# A nanobody against a DUF3788 domain: the interface, change by change

## How the starting design sits

The target is a DUF3788 domain-containing protein from Sphaerochaeta, and the binder is a nanobody of 113 residues. All structures here, and all effects on binding, are calculated; none has been measured. Residues are numbered sequentially along each chain as shown, not by an antibody scheme.

Target sequence: MWHLMFSEDQAPSLNQMSEFVGSERKRWDHLNEYLQGTYHVTPSIEYSSCSAQPGWNVKYRKGGKSLCTLYPLKDSFIALVVVGPKNDEQVAFEMEAGLFSSSVSNTFAKAKPMSMGRWLMIEAVDDDVLEDIKHLISIRLAS

Starting design: EVQLVESGGGVVQPGGSLRLSCVASRIDVGLTDMAWYRQTPGNQRDWLATILFSGRTGYADSVKGRFTVSRDNAKNTVYLQMNSLRPEDTALYYCRDFNDGYWGQGTLVTVSS

Here is the predicted structure of the unmutated complex.
Amino acid sequence: MWHLMFSEDQAPSLNQMSEFVGSERKRWDHLNEYLQGTYHVTPSIEYSSCSAQPGWNVKYRKGGKSLCTLYPLKDSFIALVVVGPKNDEQVAFEMEAGLFSSSVSNTFAKAKPMSMGRWLMIEAVDDDVLEDIKHLISIRLAS
Amino acid sequence: EVQLVESGGGVVQPGGSLRLSCVASRIDVGLTDMAWYRQTPGNQRDWLATILFSGRTGYADSVKGRFTVSRDNAKNTVYLQMNSLRPEDTALYYCRDFNDGYWGQGTLVTVSS
């Protein structure tokens, strides 16, 4: 239980988050380095008391827009990426064309299209899913 | 600043072929997800094909089997090979860089008998 390891008044470092991610540390570190290097953004380590993913997370923003939120899990992590309403049709076409892995396509299909977009909670289970996360972030920024 | 320059458009008869080129500057196409779109007057740009930096590709149903996206990293160029062209393929064709969201200026393809 990540949220029990670091209380709201005890912010972890990015390295402490990486240690908790454990066996997926290499993908976690790579994604963080990729975002910082590619988009020239800095991580914001933020606490959420909200229900679905409580505790400290890493948020990346550019130009007032959220690119993603990363949630450490034991031996894994989740990336939250929003597919905006202007991008929904394009992402749906790319999903139909088989560009994305099946797990990401299923996550997209199950996510409700809301007025602010689809909120995709993607567990980073392999390199193909990691590539999919990066592509969704690029689409998010390109809009 | 990133620049994308499309070329290779022109007038071609139905059933003909064209190869479009997109030359990029200040971005490495081998490390960037790239796509082709087209646009007719009064309409939004339609997605045609994407090539991921890994080499994975995807195509819209309307062009699958007729169009092929590829790249030459040494020339920093993305291509769209268009075969079996139809009058409905007449459009302004754009390439796009997803990492920074840049568009090219477009190249016109006219398919007419």
């Amino acid at each position: 239980m990540w949220h029990l390891m670091f209380s709201e008044d005890q912010a972890p470092s990015l390295n402490q988050m990486s240690e908790f991610v454990g066996s997926e540390r290499k993908r976690w570190d790579h994604l963080n380095e990729y975002l910082q290097g590619t988009y020239h953004v800095t991580p914001s380590i933020e606490y959420s008391s909200c229900s679905a993913q409580p505790g400290w997370n890493v948020k990346y923003r550019k130009g007032g827009k959220s690119l993603c939120t990363l949630y450490p899990l034991k031996d894994s992590f989740i990336a939250l990426v929003v597919v905006g309403p202007k991008n929904d049709e394009q992402v749906a076409f790319e999903m139909e064309a088989g560009l994305f892995s099946s797990s990401v396509s299923n996550t997209f299909a199950k996510a409700k299209p809301m007025s602010m977009g689809r909120w995709l909670m993607i567990e980073a289970v392999d390199d193909d899913v990691l590539e999919d996360i990066k592509h969704l972030i690029s689409i998010r920024l390109a809009s | 600043e990133v620049q994308l320059v499309e070329s290779g458009g022109g007038v071609v008869q139905p059933g003909g072929s064209l190869r479009l080129s997109c030359v990029a500057s200040r971005i490495d196409v081998g490390l960037t997800d790239m796509a082709w779109y087209r646009q007719t007057p009064g309409n939004q740009r339609d997605w045609l094909a994407t090539i991921l930096f890994s080499g994975r590709t995807g195509y819209a149903d309307s062009v699958k089997g007729r169009f092929t996206v590829s790249r030459d990293n040494a020339k920093n160029t993305v291509y769209l090979q268009m075969n079996s062209l139809r009058p409905e393929d007449t459009a302004l064709y754009y390439c796009r860089d997803f990492n920074d969201g840049y568009w090219g200026q477009g190249t016109l393809v006219t398919v007419s008998s």

The nanobody rests on a surface built mostly from the target's helices, with the loop at L99, F100 and S101 alongside. Its second loop, CDR2, lies over an acidic stretch. There R56 forms salt bridges with the target's E131 and D132, S54 hydrogen-bonds to E131 through both backbone and side chain, and F53 packs against E131 and K134. Nearby, L52 touches the target's L99, E131 and H135, while T50 hydrogen-bonds to E94 and packs on L99.

Two framework residues take part. W47 covers the target's Q90, F93, E94 and A97, and Y37 hydrogen-bonds to Q90. From CDR3, F98 packs on the target's H135, S138 and I139, and the side chain of R96 hydrogen-bonds to the backbone of A142. In CDR1, D33 packs on H135 and hydrogen-bonds to it, but also lies close to E131, which carries the same negative charge.

## CDR1 at H135, and the far side of CDR2

The first mutant carries the change D to L at position 33. Its predicted binding is far weaker, so the starting design remains the parent. D33 both packs on and hydrogen-bonds to the target's H135, with E131 close by. Leucine removes the like charge but cannot replace the hydrogen bond, which may be part of the cost. The model no longer gives a trustworthy placement, so no new contacts can be read.

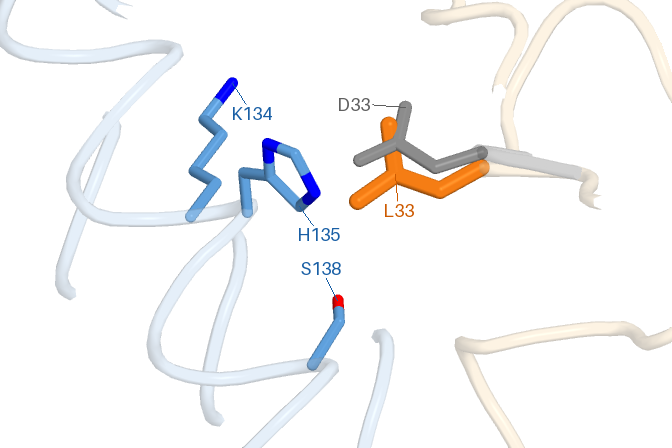
Close-up of D33L, with the old side chain in gray, the new one in orange and the target's K134, H135 and S138 in blue. The close-ups each come from a single predicted structure, whose polar contacts are dashed; the text goes by what most predictions agree on, which may be fewer bonds.

The next change is G to W at position 58, in CDR2. It is strongly disfavored by the calculation, and the parent is unchanged. G58 only grazes the target's A97 and L99. Tryptophan is the largest side chain, and the likeliest reason is that there is too little room for it here. The predicted complex loses its definition.

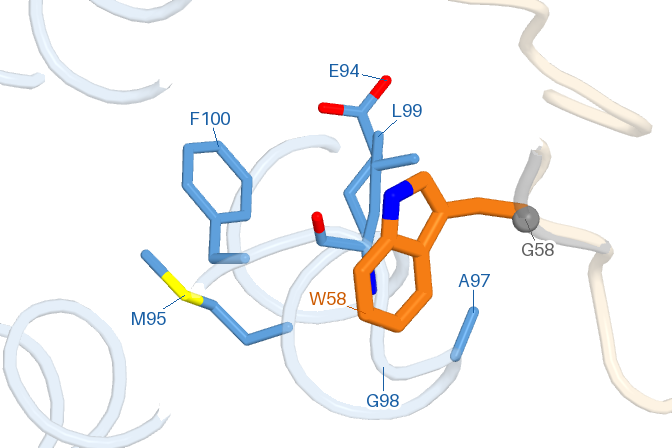
Close-up of G58W, laid onto the earlier design's pose, with the target's E94, M95, A97, G98, L99 and F100.

## CDR3 against the helices

In CDR3, the change is N to L at position 99. Predicted binding is stronger, and this mutant becomes the new parent. N99 makes only light contact with the target's T38, Y39 and L141; L99 of the binder still touches T38 and Y39 lightly. Elsewhere, the side chain of R56 gains a hydrogen bond to the backbone of D128. A nonpolar side chain may simply suit this spot better than a polar one with no hydrogen bond to the target, though the contacts at position 99 hardly change.

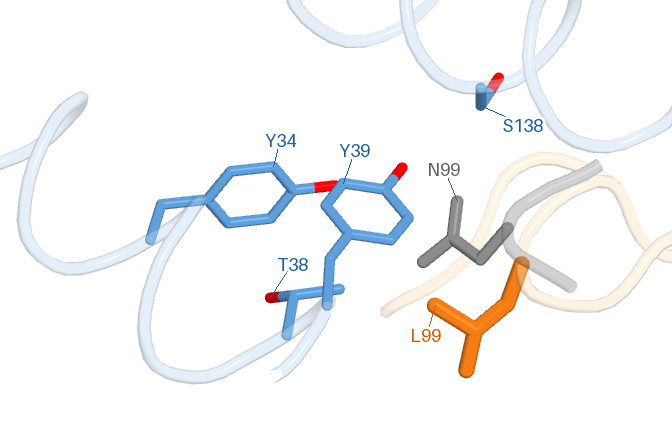
Close-up of N99L, with the target's Y34, T38, Y39 and S138.

One residue earlier, the change is F to W at position 98. It is predicted to diminish binding severely, and the N99L design stays the parent. In that parent, F98 packs on the target's H135 and I139. Tryptophan is also aromatic but larger, so size is the probable difficulty. The calculation finds no reliable way to dock this mutant.

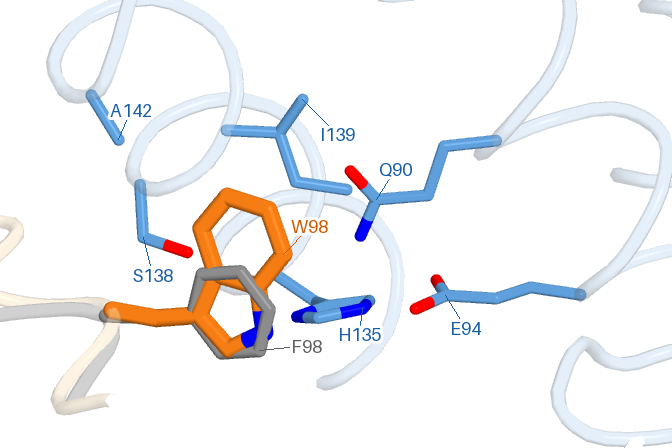
Close-up of F98W, with the target's Q90, E94, H135, S138, I139 and A142.

## CDR2 beside E94, CDR3 beside A142

Back in CDR2, the change is T to L at position 50. Binding is predicted to be much weaker, and the parent holds. T50 hydrogen-bonds to the target's E94 while packing on L99. Leucine could still offer a nonpolar surface to L99, but it cannot hydrogen-bond through its side chain, which probably leaves E94 poorly served. The arrangement of the two proteins becomes uncertain.

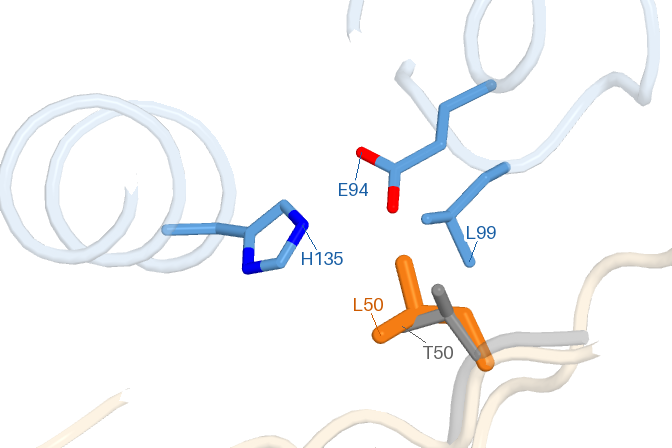
Close-up of T50L, laid onto the earlier design's pose, with the target's E94, L99 and H135.

The following mutant has the change R to M at position 96, in CDR3. The calculation favors it, and it becomes the parent, now carrying N99L and R96M. R96 uses its side chain to hydrogen-bond to the backbone of the target's A142. M96 gives up that bond and holds no lasting contact with the target. The contacts therefore do not explain the gain; they show only that this hydrogen bond is dispensable in the model.

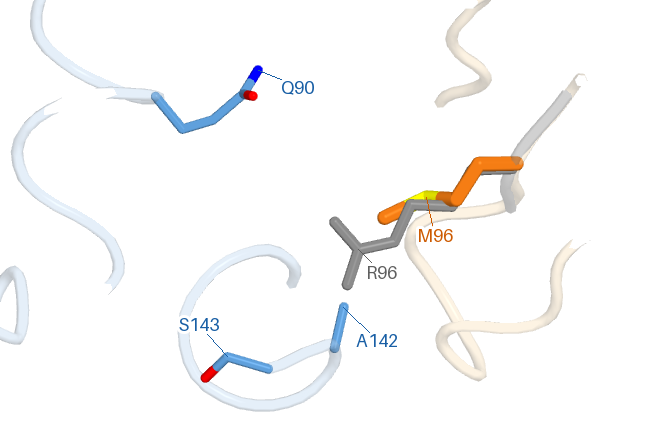
Close-up of R96M, with the target's Q90, A142 and S143.

At position 98 the change is now F to L. Predicted binding drops sharply, so the parent is kept. F98 still packs on the target's H135 and I139 before the change. Leucine is nonpolar too, but smaller and without an aromatic ring, which suggests that greasiness alone does not satisfy this site. No dependable pose emerges.

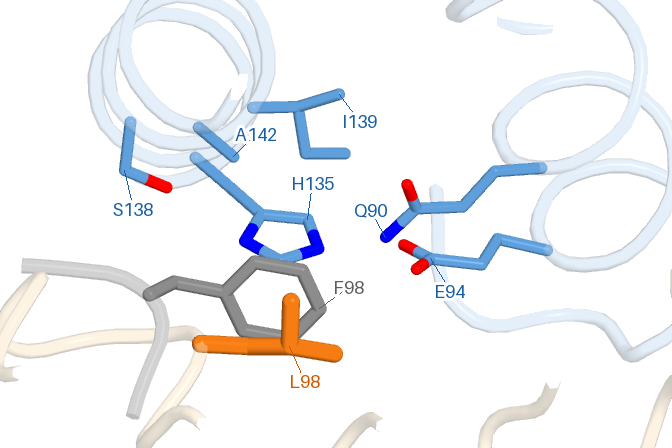
Close-up of F98L, with the target's Q90, E94, H135, S138, I139 and A142.

## CDR2 over E131, and its neighbors

The change F to W at position 53 comes next. It is heavily disfavored by the calculation, and the parent does not move. F53 packs on the target's E131 and gives it a backbone hydrogen bond. W53 keeps the packing but loses the hydrogen bond, perhaps because the bulkier side chain disturbs the fit of the loop.

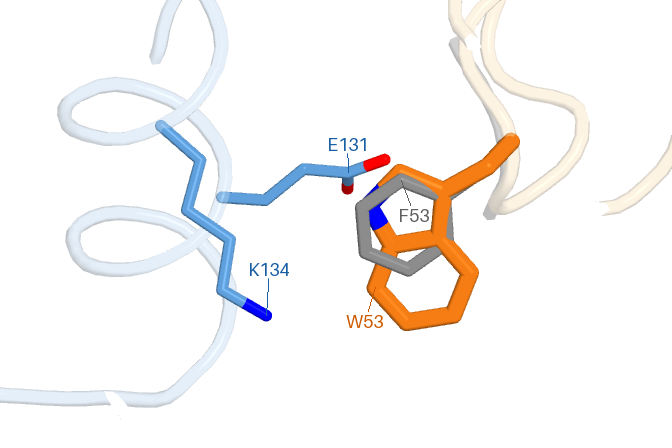
Close-up of F53W, with the target's E131 and K134.

At position 98 again, the change is F to Y. Predicted binding is about the same, and the parent is retained. The new side chain still packs on the target's H135 and I139 and adds hydrogen bonds to Q90 and E94. Tyrosine is phenylalanine with a hydroxyl group, so the ring is preserved. The added bonds bring no predicted gain, possibly because their benefit is offset by the cost of burying a polar group.

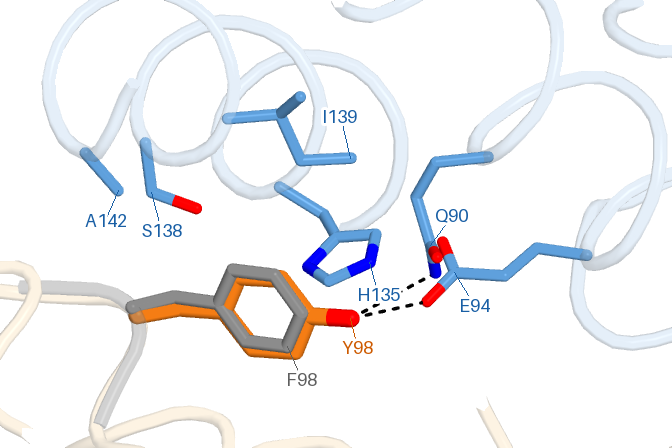
Close-up of F98Y, with the target's Q90, E94, H135, S138, I139 and A142.

The next mutant makes the change R to I at position 56. The prediction is a steep loss of binding, and the parent stands. R56 forms salt bridges with the target's E131 and D132, and its side chain hydrogen-bonds to the backbone of L99 and D128. Isoleucine has neither charge nor hydrogen-bonding groups, so it can replace none of this. The modelled complex is no longer well determined.

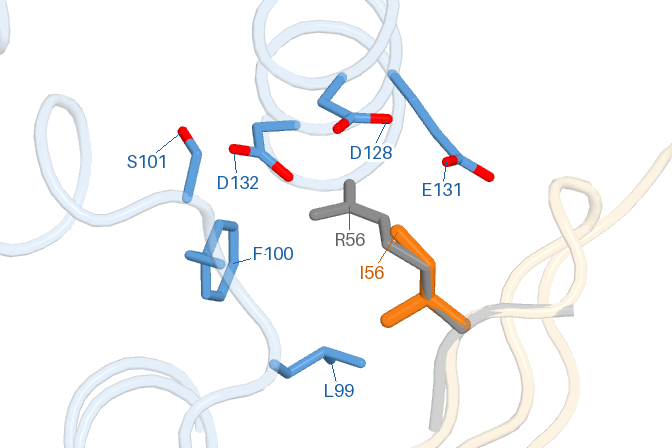
Close-up of R56I, laid onto the earlier design's pose, with the target's L99, F100, S101, D128, E131 and D132.

Position 53 then takes the change F to Y. Predicted binding is weaker, though not drastically so, and the parent remains. The packing on the target's E131 shrinks to a slight touch, and the backbone hydrogen bond to that residue disappears. The extra hydroxyl makes the side chain more polar, and it finds no hydrogen bond in return, which may account for the loss.

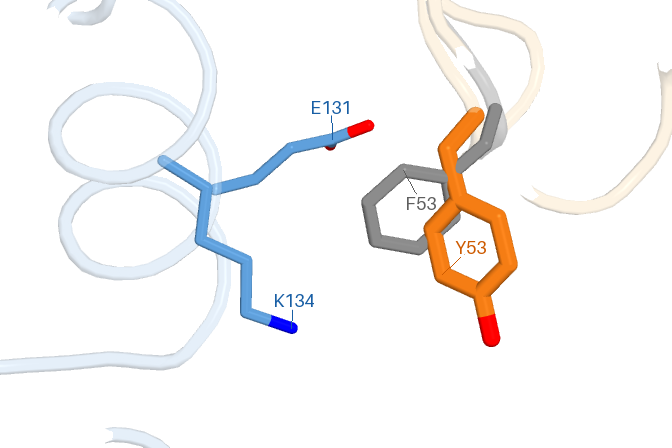
Close-up of F53Y, with the target's E131 and K134.

Beside it, the change is L to F at position 52. It is predicted to weaken binding greatly, and the parent is untouched. L52 packs among the target's L99, E131 and H135. Phenylalanine is also nonpolar but larger, so a lack of space is a reasonable inference. The model cannot place the mutant with any assurance.

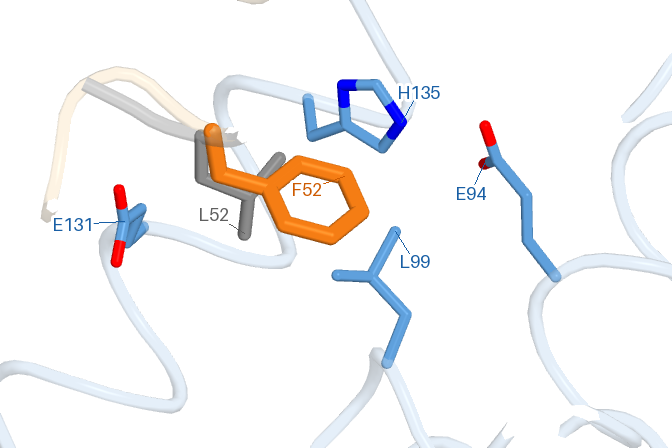
Close-up of L52F, laid onto the earlier design's pose, with the target's L99, E94, E131 and H135.

Position 53 is changed once more, F to H. Predicted binding is far weaker, and the parent persists. The nanobody settles in a different pose, in which H53 has no lasting contact with the target, so both the packing on E131 and the backbone hydrogen bond are gone. Histidine is smaller and more polar than phenylalanine, and is probably a poor substitute for its packing.

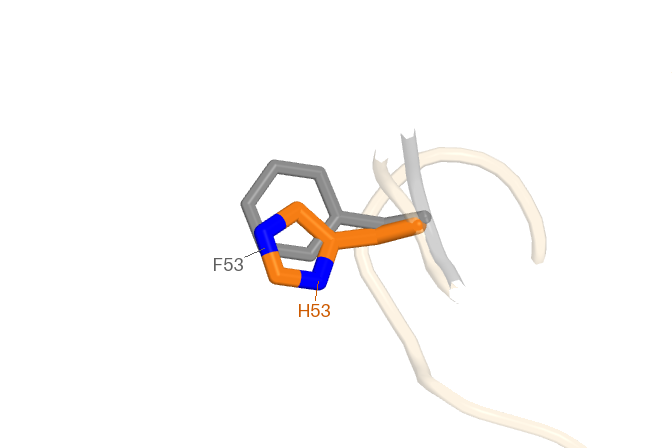
Close-up of F53H, with the old binder laid onto the new pose and no target residue close enough to be drawn.

## The edges of CDR3 and CDR2

Toward the end of CDR3, the change is G to E at position 101. The calculation disfavors it by a wide margin, and the parent is kept. G101 does no more than brush the target's A142. Glutamate brings both bulk and a negative charge to a place where glycine has no side chain, and either could be harmful. The docking becomes unreliable.

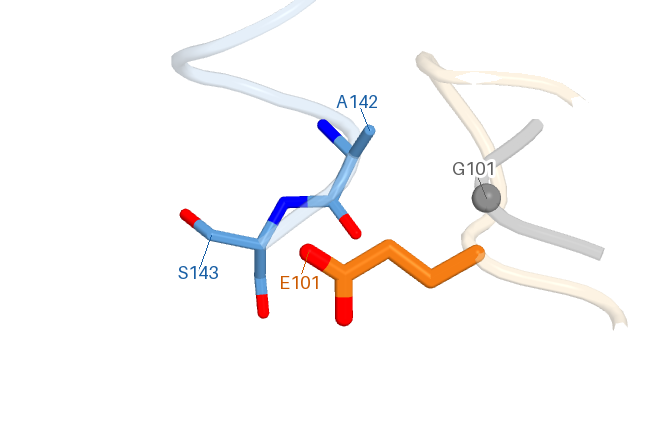
Close-up of G101E, laid onto the earlier design's pose, with the target's A142 and S143.

In CDR2, the change is Y to W at position 59. Binding is predicted to be weaker, and the parent carries on. Both side chains make the same faint contact with the target's A97, so the contacts do not explain the loss.

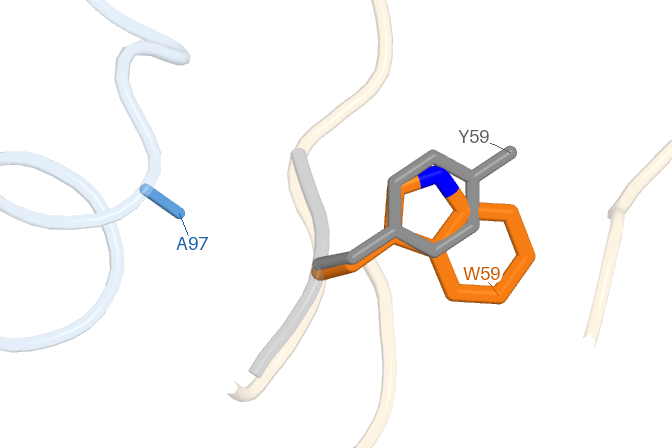
Close-up of Y59W, with the target's A97.

## CDR1 and CDR3 around H135

Returning to CDR1, the change is D to P at position 33. It is predicted to boost binding, and this mutant becomes the parent, joining N99L and R96M. P33 loses the hydrogen bond to the target's H135 but still packs on it, and the like charge near E131 is gone. Around it, T50 now packs on E94, R56 on D128 and F98 on S138. Relief from the repulsion may help, but it cannot be sufficient, since D33L removed the same charge and fared badly in the starting design. Proline's smaller size may matter as well.

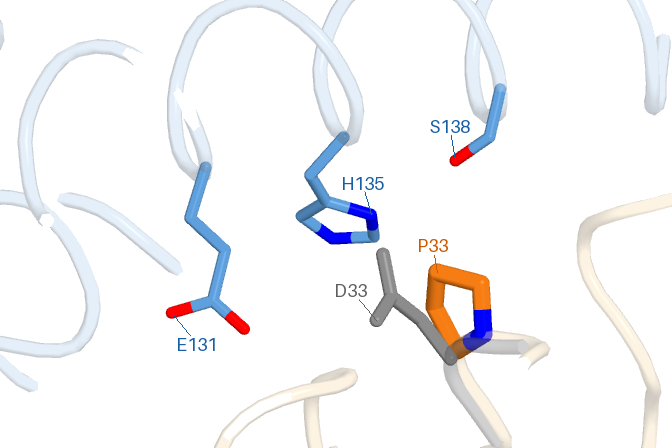
Close-up of D33P, with the target's E131, H135 and S138.

Finally for position 98, the change is F to E. Predicted binding is much weaker, so the parent is preserved. F98 packs on the target's H135, S138 and I139. Glutamate replaces a nonpolar ring with a charged chain, which is ill suited to packing against a nonpolar residue such as I139. The model loses confidence in how the partners meet.

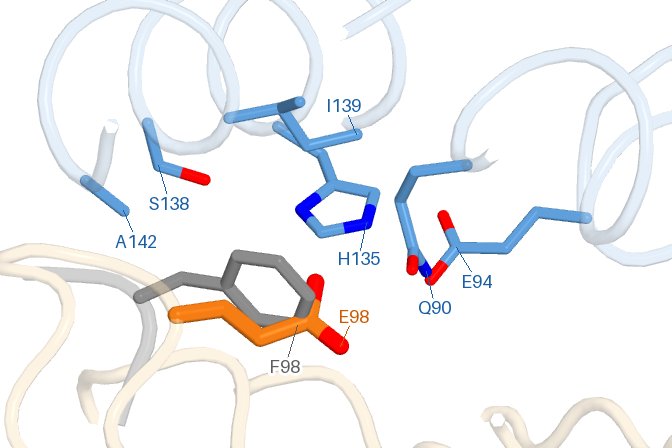
Close-up of F98E, laid onto the earlier design's pose, with the target's Q90, E94, H135, S138, I139 and A142.

## The resulting design

The overall best is the design carrying D33P, R96M and N99L, with predicted binding far stronger than that of the starting nanobody.

Final design: EVQLVESGGGVVQPGGSLRLSCVASRIDVGLTPMAWYRQTPGNQRDWLATILFSGRTGYADSVKGRFTVSRDNAKNTVYLQMNSLRPEDTALYYCMDFLDGYWGQGTLVTVSS

Its predicted interface is well defined. F53 now packs on the target's Y34 as well as E131 and K134, and the binder's L99 packs on Y39.

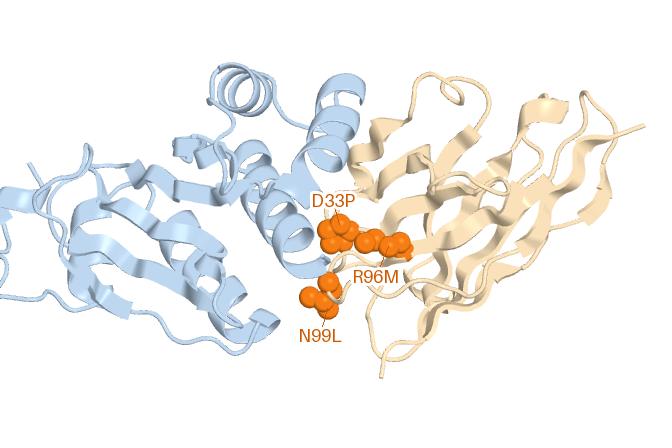
The whole final complex, with the target in pale blue, the binder in pale orange and the side chains that differ from the start as orange spheres.

## What this surface asks of a binder

The predictions favor a positive charge at binder position 56, facing the target's E131 and D132; uncharged isoleucine is strongly disfavored there. Position 50 favors threonine, small and able to hydrogen-bond to E94, over leucine. Position 52 favors leucine over the larger phenylalanine, and position 53 favors phenylalanine over tryptophan, tyrosine and histidine.

Position 98 favors a single aromatic ring against H135 and I139. Phenylalanine and tyrosine are predicted to serve about equally, while tryptophan, leucine and glutamate each cost a great deal. At position 33, proline is preferred to aspartate, but leucine is not, so shedding the negative charge near E131 is no guarantee. Leucine at 99 and methionine at 96 are each favored over the original residue, the latter for reasons the contacts leave open.

At the edges, the calculation advises against tryptophan at 58 or 59 and glutamate at 101; other residues there are untested. W47, Y37 and S54 keep their contacts throughout the best designs but were never varied, so their importance is only inferred. Overall, the predictions favor keeping the arginine on the acidic patch and the ring beside H135, and avoiding added bulk where the fit already looks close.